# Tuning a nanobody against acylphosphatase

Acylphosphatase is a small enzyme that hydrolyses acyl phosphates. The site considered here combines its C-terminal tail with part of a helix and nearby strand and loop residues.

Target sequence: MAQKTIRAVVSGRVQGVCFRAYTREAALRYGVKGWVRNLPDGSVEALVSGDADRVERMIAWLHQGPPSSRVSRVTLEEIEPPDEQFTAFEIRYW

Starting nanobody: EVKLVESGGGLVQPGGSLRLSCAASGRTISDYNIGWYRQTPGKQRDLVAGINIDGWRDYGDSVKGRFTISRDNTKNTVYLQMNSLKPEDTAVYYCAAEQPDRRTGGRKIYWGQGTQVTVSS

This is the structural model for those sequences.
């Protein structure tokens, strides 16, 4: 399976709605790794890495978000995997 | 190299309060993004609170409204005020300092040794 790493920035009413916790739960369900964090501008940033088909399903979920969120935009960038090896999907600050 | 020493952990009853300290030496703490993380056995480390170089603060969802992170540059120390403590807050709490490596695009993380917080009747 081809591997894919995507940086996603999710805009809208997405902080204060447990977006990060739902994102980690979704990542476990779809079998992808990486991390999610809040940004100072009110958006949520995620780095999603794994099999391309699983990453695509995770991206589709990010467009929907958790029940109390309102996702208005998802900006995507395919990137080279960072030097860091991912063993899980984390909620991080930086 | 920055060195971090956590203190202030202990045993407290539900509903109680504790204040954790993360004292830095070797470097100035305000030059780093600082986070508090916690871990229980068999689980991955969870974000509790963070404060960046610019003073922006963020919190894990389960502690928001109960915990407050602050920085005192004159004491080279970051604090975590923990109020309304619950048994599920029981964990080892770690302070971490992050410095981006602009040359590689990566980052370097310095961890303290941790301080135990136990919330129990």
């Amino acid at each position: 399976m081809a591997q894919k790493t995507i940086r996603a920035v999710v805009s809208g009413r997405v902080q204060g709605v447990c977006f990060r916790a739902y994102t980690r739960e979704a990542a476990l369900r779809y079998g992808v790794k990486g991390w999610v964090r809040n940004l100072p501008d009110g958006s949520v940033e995620a780095l999603v890495s794994g099999d391309a088909d699983r990453v695509e399903r995770m991206i589709a979920w990010l467009h929907q978000g958790p029940p109390s969120s309102r996702v208005s935009r998802v900006t995507l960038e395919e990137i080279e995997p960072p030097d860091e090896q991912f063993t899980a999907f984390e909620i991080r600050y930086w | 190299e920055v060195k971090l020493v956590e203190s202030g952990g202990g045993l407290v009853q539900p509903g109680g309060s504790l204040r954790l300290s993360c004292a830095a030496s070797g470097r100035t703490i305000s030059d780093y993004n600082i986070g508090w993380y916690r871990q229980t056995p068999g689980k991955q480390r969870d974000l509790v609170a963070g404060i960046n170089i610019d003073g922006w603060r963020d919190y894990g969802d389960s502690v928001k409204g109960r915990f407050t992170i602050s920085r005192d540059n004159t004491k080279n120390t970051v604090y975590l005020q923990m109020n309304s403590l619950k048994p599920e807050d029981t964990a080892v709490y770690y302070c971490a300092a992050e410095q981006p490596d602009r040359r590689t695009g990566g980052r370097k993380i310095y961890w303290g040794q941790g301080t135990q917080v136990t919330v129990s009747s």

All structures and binding effects here are computed, with nothing measured. Numbering is sequential along each chain and follows no antibody scheme.

In the starting model, target Y93 touches binder L47, N52, W56 and D58. Target W94 meets binder Y37 and the CDR3 residues A96, E98, R107 and I109. On the helix, target R20 forms salt bridges with binder D58 and D61, and target R24 pairs with binder D46. This design is our first current lead.

## W56Y and E98L

Q: Is W56Y with E98L something I'd regret ordering, binding-wise?

A: Probably; predicted binding gets far worse. In the current lead, binder W56 in CDR2 lies against target N38, L39, P40 and Y93, while binder E98 touches target W94. Tyrosine offers a smaller ring, and leucine removes a charge. The design cannot be placed reliably on the target, and either mutation could be responsible. Neither is kept.

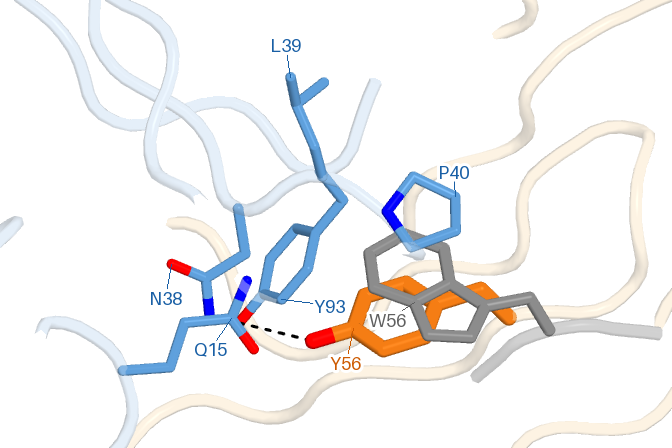
W56Y near target Q15, N38, L39, P40 and Y93, with the old side chain gray, the new one orange and target residues blue. Only one of the repeated predictions is pictured each time, with dashes for its possible hydrogen bonds; a bond that most other predictions lack is treated as absent in the text.

## W56L

Q: I'm planning to introduce W56L alone. What happens to binding?

A: Predicted binding decreases sharply, and no dependable complex emerges. Leucine is hydrophobic, but it probably cannot replace the broad, flat surface that tryptophan lays across target N38, L39 and P40. W56 stays.

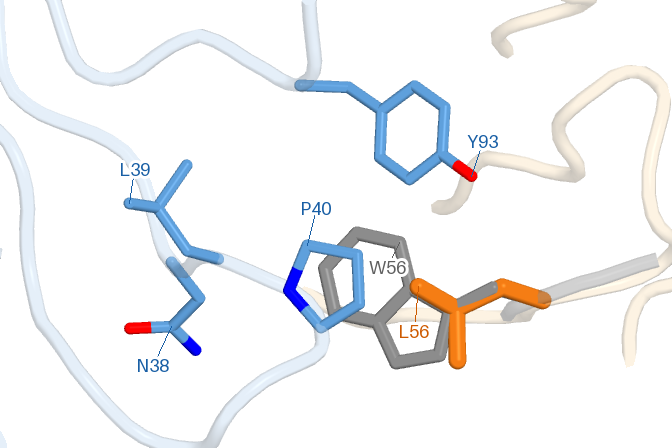
W56L, overlaid on the earlier pose, with target N38, L39, P40 and Y93.

## I34L

Q: Would the I34L design bind the target less well than the current lead?

A: No, it is predicted to bind about as well. Either side chain at this CDR1 position only grazes target Y93 and W94, so exchanging similar hydrophobic residues probably changes little. The current lead keeps I34.

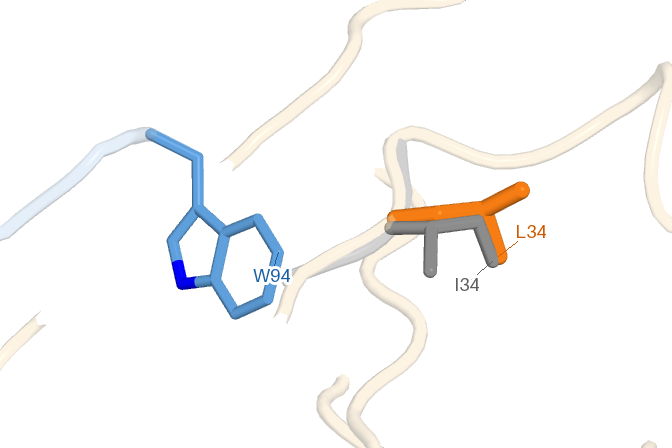
I34L beside target W94.

## E98F and R107E

Q: What's the predicted effect of E98F with R107E on binding?

A: Negative, and strongly so. Binder R107 sits near target R92, so reversing its charge might seem helpful. However, E98 and R107 both rest against target W94, and replacing them may disrupt that packing. The new arrangement is too uncertain to read, and the two effects cannot be separated. Both mutations are dropped.

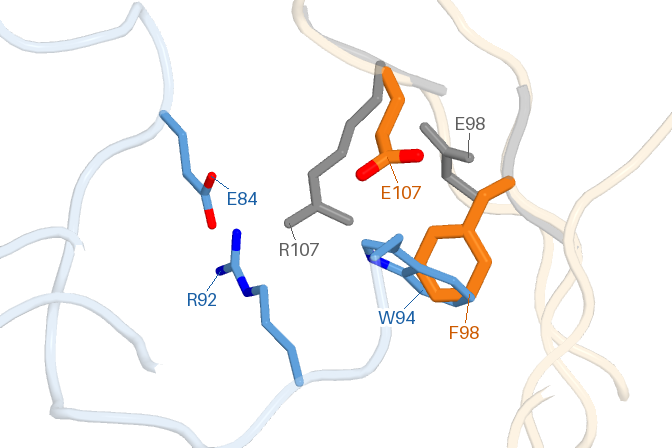
E98F and R107E, overlaid on the earlier pose, with target E84, R92 and W94.

## R107W

Q: Is the R107W design affinity-enhancing, affinity-reducing or neutral?

A: Affinity-reducing, by a large predicted margin. Tryptophan removes the positive charge near target R92, yet the binder finds no convincing placement. Arginine's long, flexible side chain may fit against target W94 in a way that a rigid ring cannot. R107 stays.

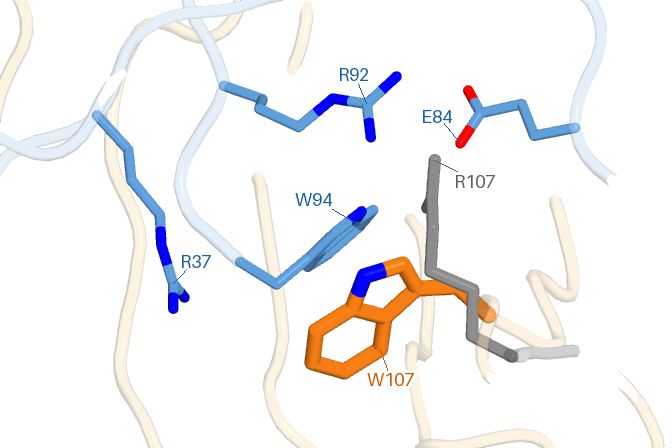
R107W, overlaid on the earlier pose, with target R37, E84, R92 and W94.

## G50R

Q: Would G50R help or hurt the interaction with the target?

A: Hurt, according to the prediction. Binder G50 in CDR2 only brushes target Y93. With arginine, the binder docks differently, and the new residue touches target Q64 and P67 and hydrogen-bonds to the backbone of target G65. The original arrangement may lack room for such a long side chain. G50 is retained.

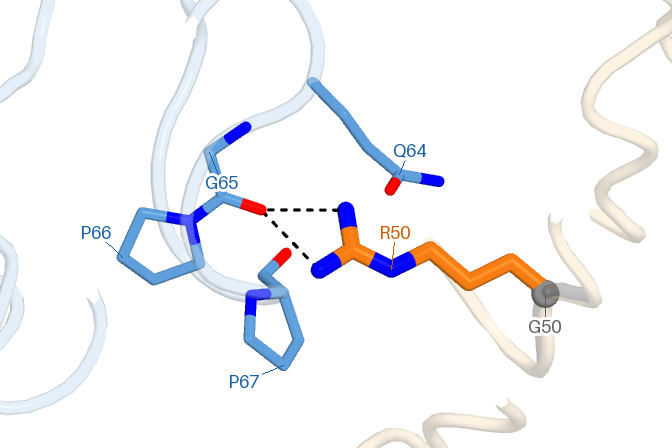
G50R with target Q64, G65, P66 and P67, the old binder overlaid on the new pose.

## W56S and I109Y

Q: Would I regret ordering W56S with I109Y?

A: Probably; binding is expected to get much worse. Serine gives up the ring that covers target N38, L39 and P40, while tyrosine enlarges a binder residue lying against target W94. No trustworthy complex results. The loss is consistent with W56L, although I109Y may contribute too. Neither mutation goes forward.

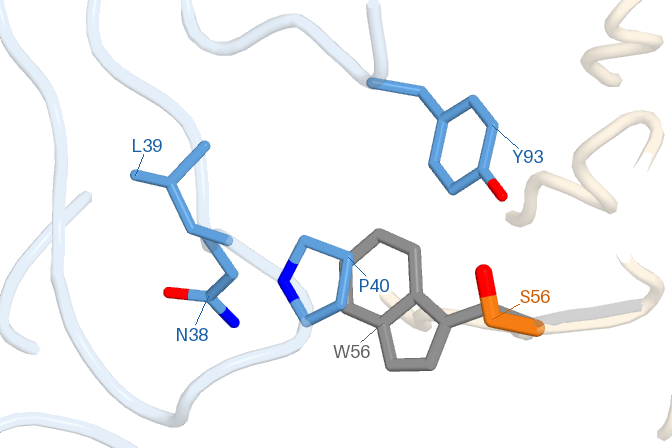
W56S, overlaid on the earlier pose, with target N38, L39, P40 and Y93.

## D101T

Q: Suppose I introduce D101T. What happens to binding?

A: Predicted binding increases, and this design becomes the current lead. Neither aspartate nor threonine at this CDR3 position holds a steady contact with the target. Elsewhere, binder K64 comes near target R20, a meeting of like charges that would not normally help. The contacts do not explain the gain.

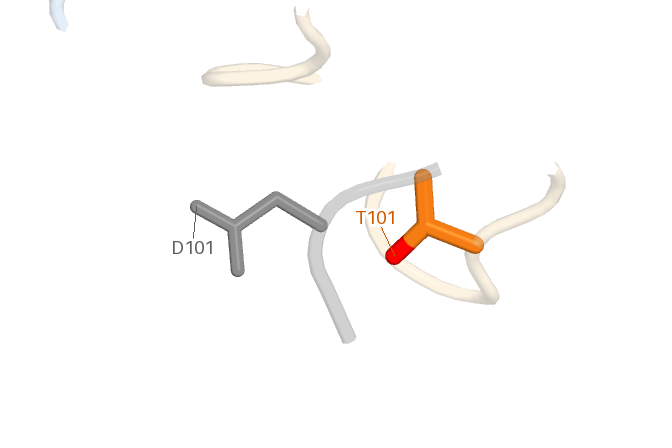
D101T, with the old binder overlaid on the new pose and no target residue close enough to draw.

## N33K

Q: Would the N33K design bind less well than the current lead?

A: Yes, less well in the prediction. Binder N33 in CDR1 lightly touches target W94, whereas lysine puts a positive charge near target R37. Repulsion is a plausible cause, even though binder K64 is no longer close to target R20. N33 stays.

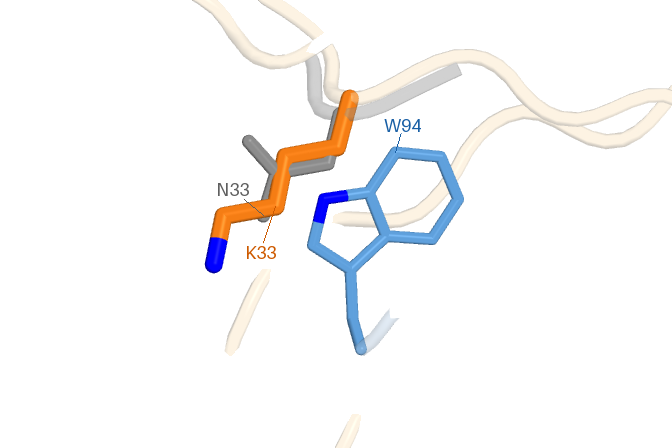
N33K beside target W94.

## I34M and Q99E

Q: What's the predicted effect of I34M with Q99E on binding?

A: Negative. Methionine skims target Y93 and W94 just as isoleucine does, and binder position 99 has no lasting target contact before or after. Binder K64 again loses its proximity to target R20. These contacts neither account for the decline nor single out a mutation. Both are left behind.

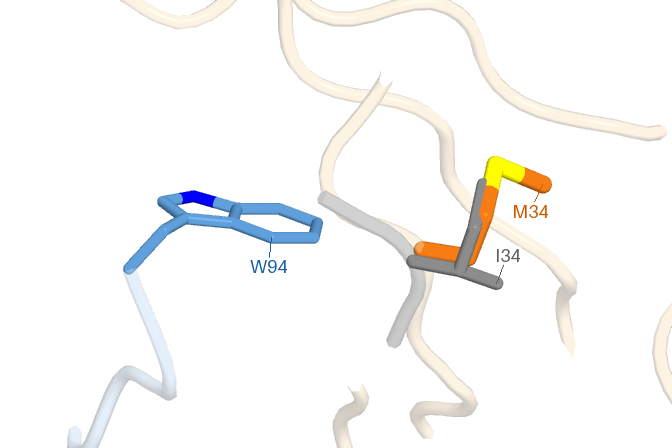
I34M beside target W94.

## N52I and R57I

Q: How would you classify N52I with R57I: affinity-enhancing, affinity-reducing or neutral?

A: Affinity-enhancing, as computed. Both CDR2 mutations join D101T in the current lead. Binder N52 touches target Y93 and shares a backbone hydrogen bond with it; I52 loses that bond but lies against both Y93 and W94. Binder position 57 gives up its faint contact with target Y93.

The neighbors adjust as well. Binder N33 now meets both target rings and gains a backbone hydrogen bond with Y93, while binder Y37 leaves target W94 and binder W56 leaves target Y93. A hydrophobic isoleucine may suit this aromatic tail, but neither mutation is tested alone, so the credit belongs to the pair.

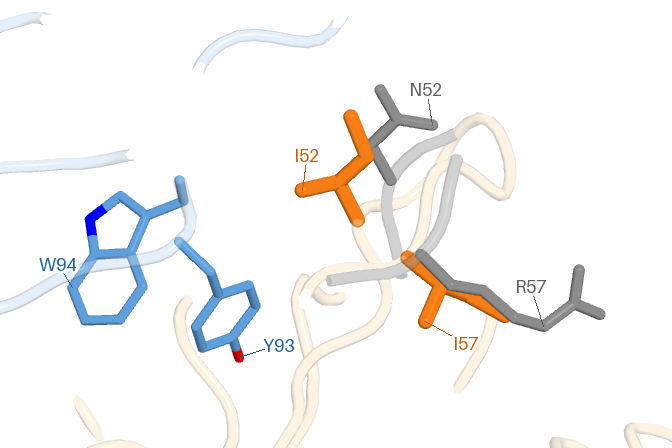
N52I and R57I with target Y93 and W94.

## G35N and I51D

Q: Would G35N with I51D help or hurt the interaction?

A: Hurt, with a large predicted loss. In the current lead, binder G35 makes a backbone hydrogen bond with target Y93, which binder I51 scarcely reaches. Asparagine might crowd that close approach, and aspartate puts charge where a nanobody usually has an inward-facing hydrophobic residue. Without a reliable complex, both ideas remain conjecture. The pair is dropped.

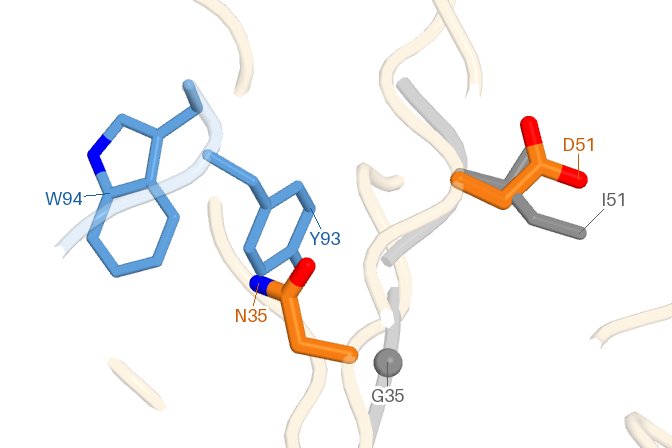
G35N and I51D, overlaid on the earlier pose, with target Y93 and W94.

## D58G

Q: Is D58G an order I'd regret, binding-wise?

A: Probably; modelled binding gets far worse, with no clear docking position. Binder D58 forms a salt bridge with target R20 and both touches and hydrogen-bonds to target N38. Glycine has no side chain to do this work, and it may also loosen CDR2. D58 stays.

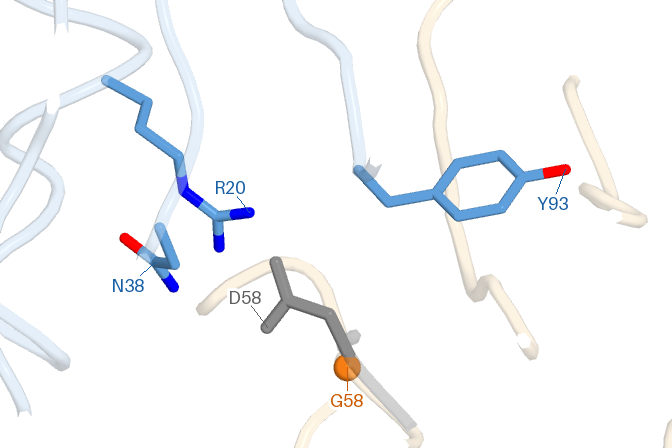
D58G, overlaid on the earlier pose, with target R20, N38 and Y93.

## E98F

Q: I'm planning to introduce E98F by itself. What happens to binding?

A: Predicted binding falls steeply. Binder E98 rests against target W94, so an aromatic partner might look attractive, but the design yields no credible placement. Phenylalanine may be too bulky, or the position may need a polar group. Here the mutation is isolated from any partner, and the current lead keeps E98.

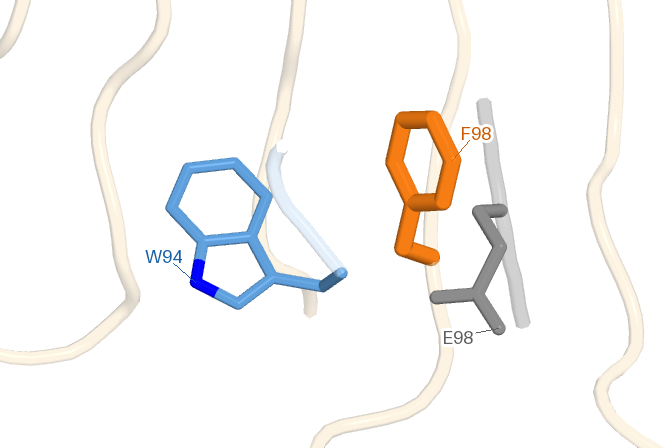
E98F beside target W94.

## N33Y and G50I

Q: Would a design with N33Y and G50I bind less well than the current lead?

A: Yes, far less well by prediction. Binder N33 now fits closely against target Y93 and W94, and binder G50 lies just at the edge of Y93. Both mutations add bulk, so crowding is plausible, although the resulting geometry is uncertain and either could be the cause. Neither is kept.

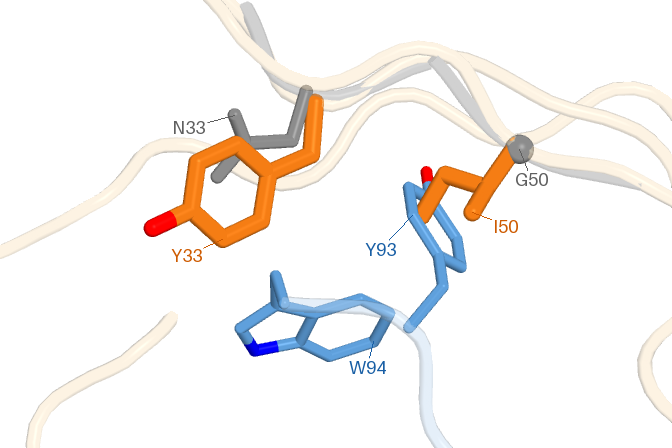
N33Y and G50I, overlaid on the earlier pose, with target Y93 and W94.

## P100K

Q: What's the predicted effect of P100K on binding?

A: Positive, and strongly so. This design becomes the current lead. Binder P100 has no stable target contact, whereas lysine lies against target W94, which binder I52 no longer touches.

More of CDR3 also engages. Binder E98 gains a hydrogen bond to target Y93, binder R103 meets target D83, and binder T104 forms a backbone-to-backbone hydrogen bond with D83. Lysine's long chain suits an aromatic surface, and removing proline may free the loop to reach these new partners.

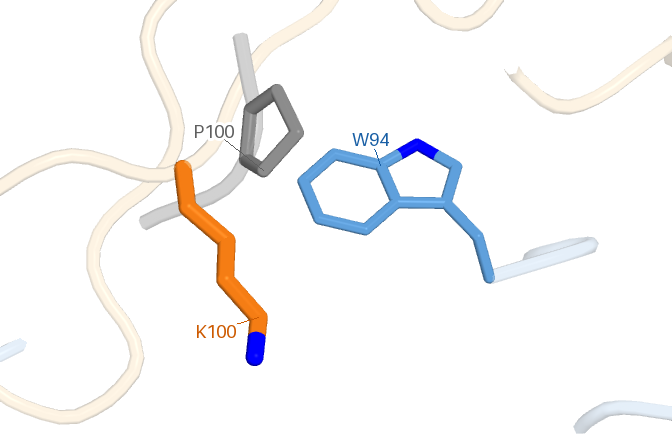
P100K beside target W94.

## What the target wants from a binder

The best design overall carries N52I, R57I, P100K and D101T. It is predicted to bind far better than the start, and its interface is modelled with confidence.

Final sequence: EVKLVESGGGLVQPGGSLRLSCAASGRTISDYNIGWYRQTPGKQRDLVAGIIIDGWIDYGDSVKGRFTISRDNTKNTVYLQMNSLKPEDTAVYYCAAEQKTRRTGGRKIYWGQGTQVTVSS

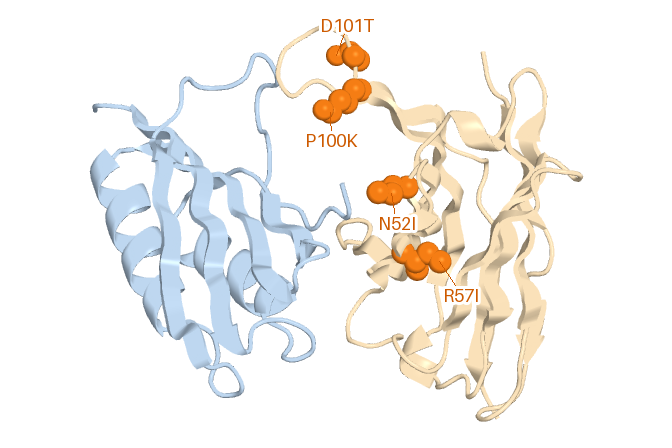
The whole final complex, with the target pale blue, the binder pale orange and side chains that differ from the start as orange spheres.

The predictions favor a close fit around target Y93 and W94. Binder N33, I34 and G35 hold Y93 through backbone hydrogen bonds, with hydrophobic L47 and I52 alongside. Binder E98 hydrogen-bonds to both aromatic residues, and the long, positive side chains of K100 and R107 lie against W94. R107 also forms a salt bridge with target E90 in the final model, despite remaining near target R92.

Beyond the tail, they favor a broad tryptophan ring at binder position 56, covering target N38, L39 and P40. Acidic side chains face the helix, with binder D58 and D61 pairing with target R20 and binder D46 with target R24, though only D58 is tested by mutation. In CDR3, they prefer lysine to proline at 100 and threonine to aspartate at 101.

They argue against shrinking binder W56, stripping the side chain from D58, placing aromatic rings at 98 or 107, or enlarging N33 or G50. Although the target's tail is aromatic, every design that adds a new ring beside it is predicted to bind far worse.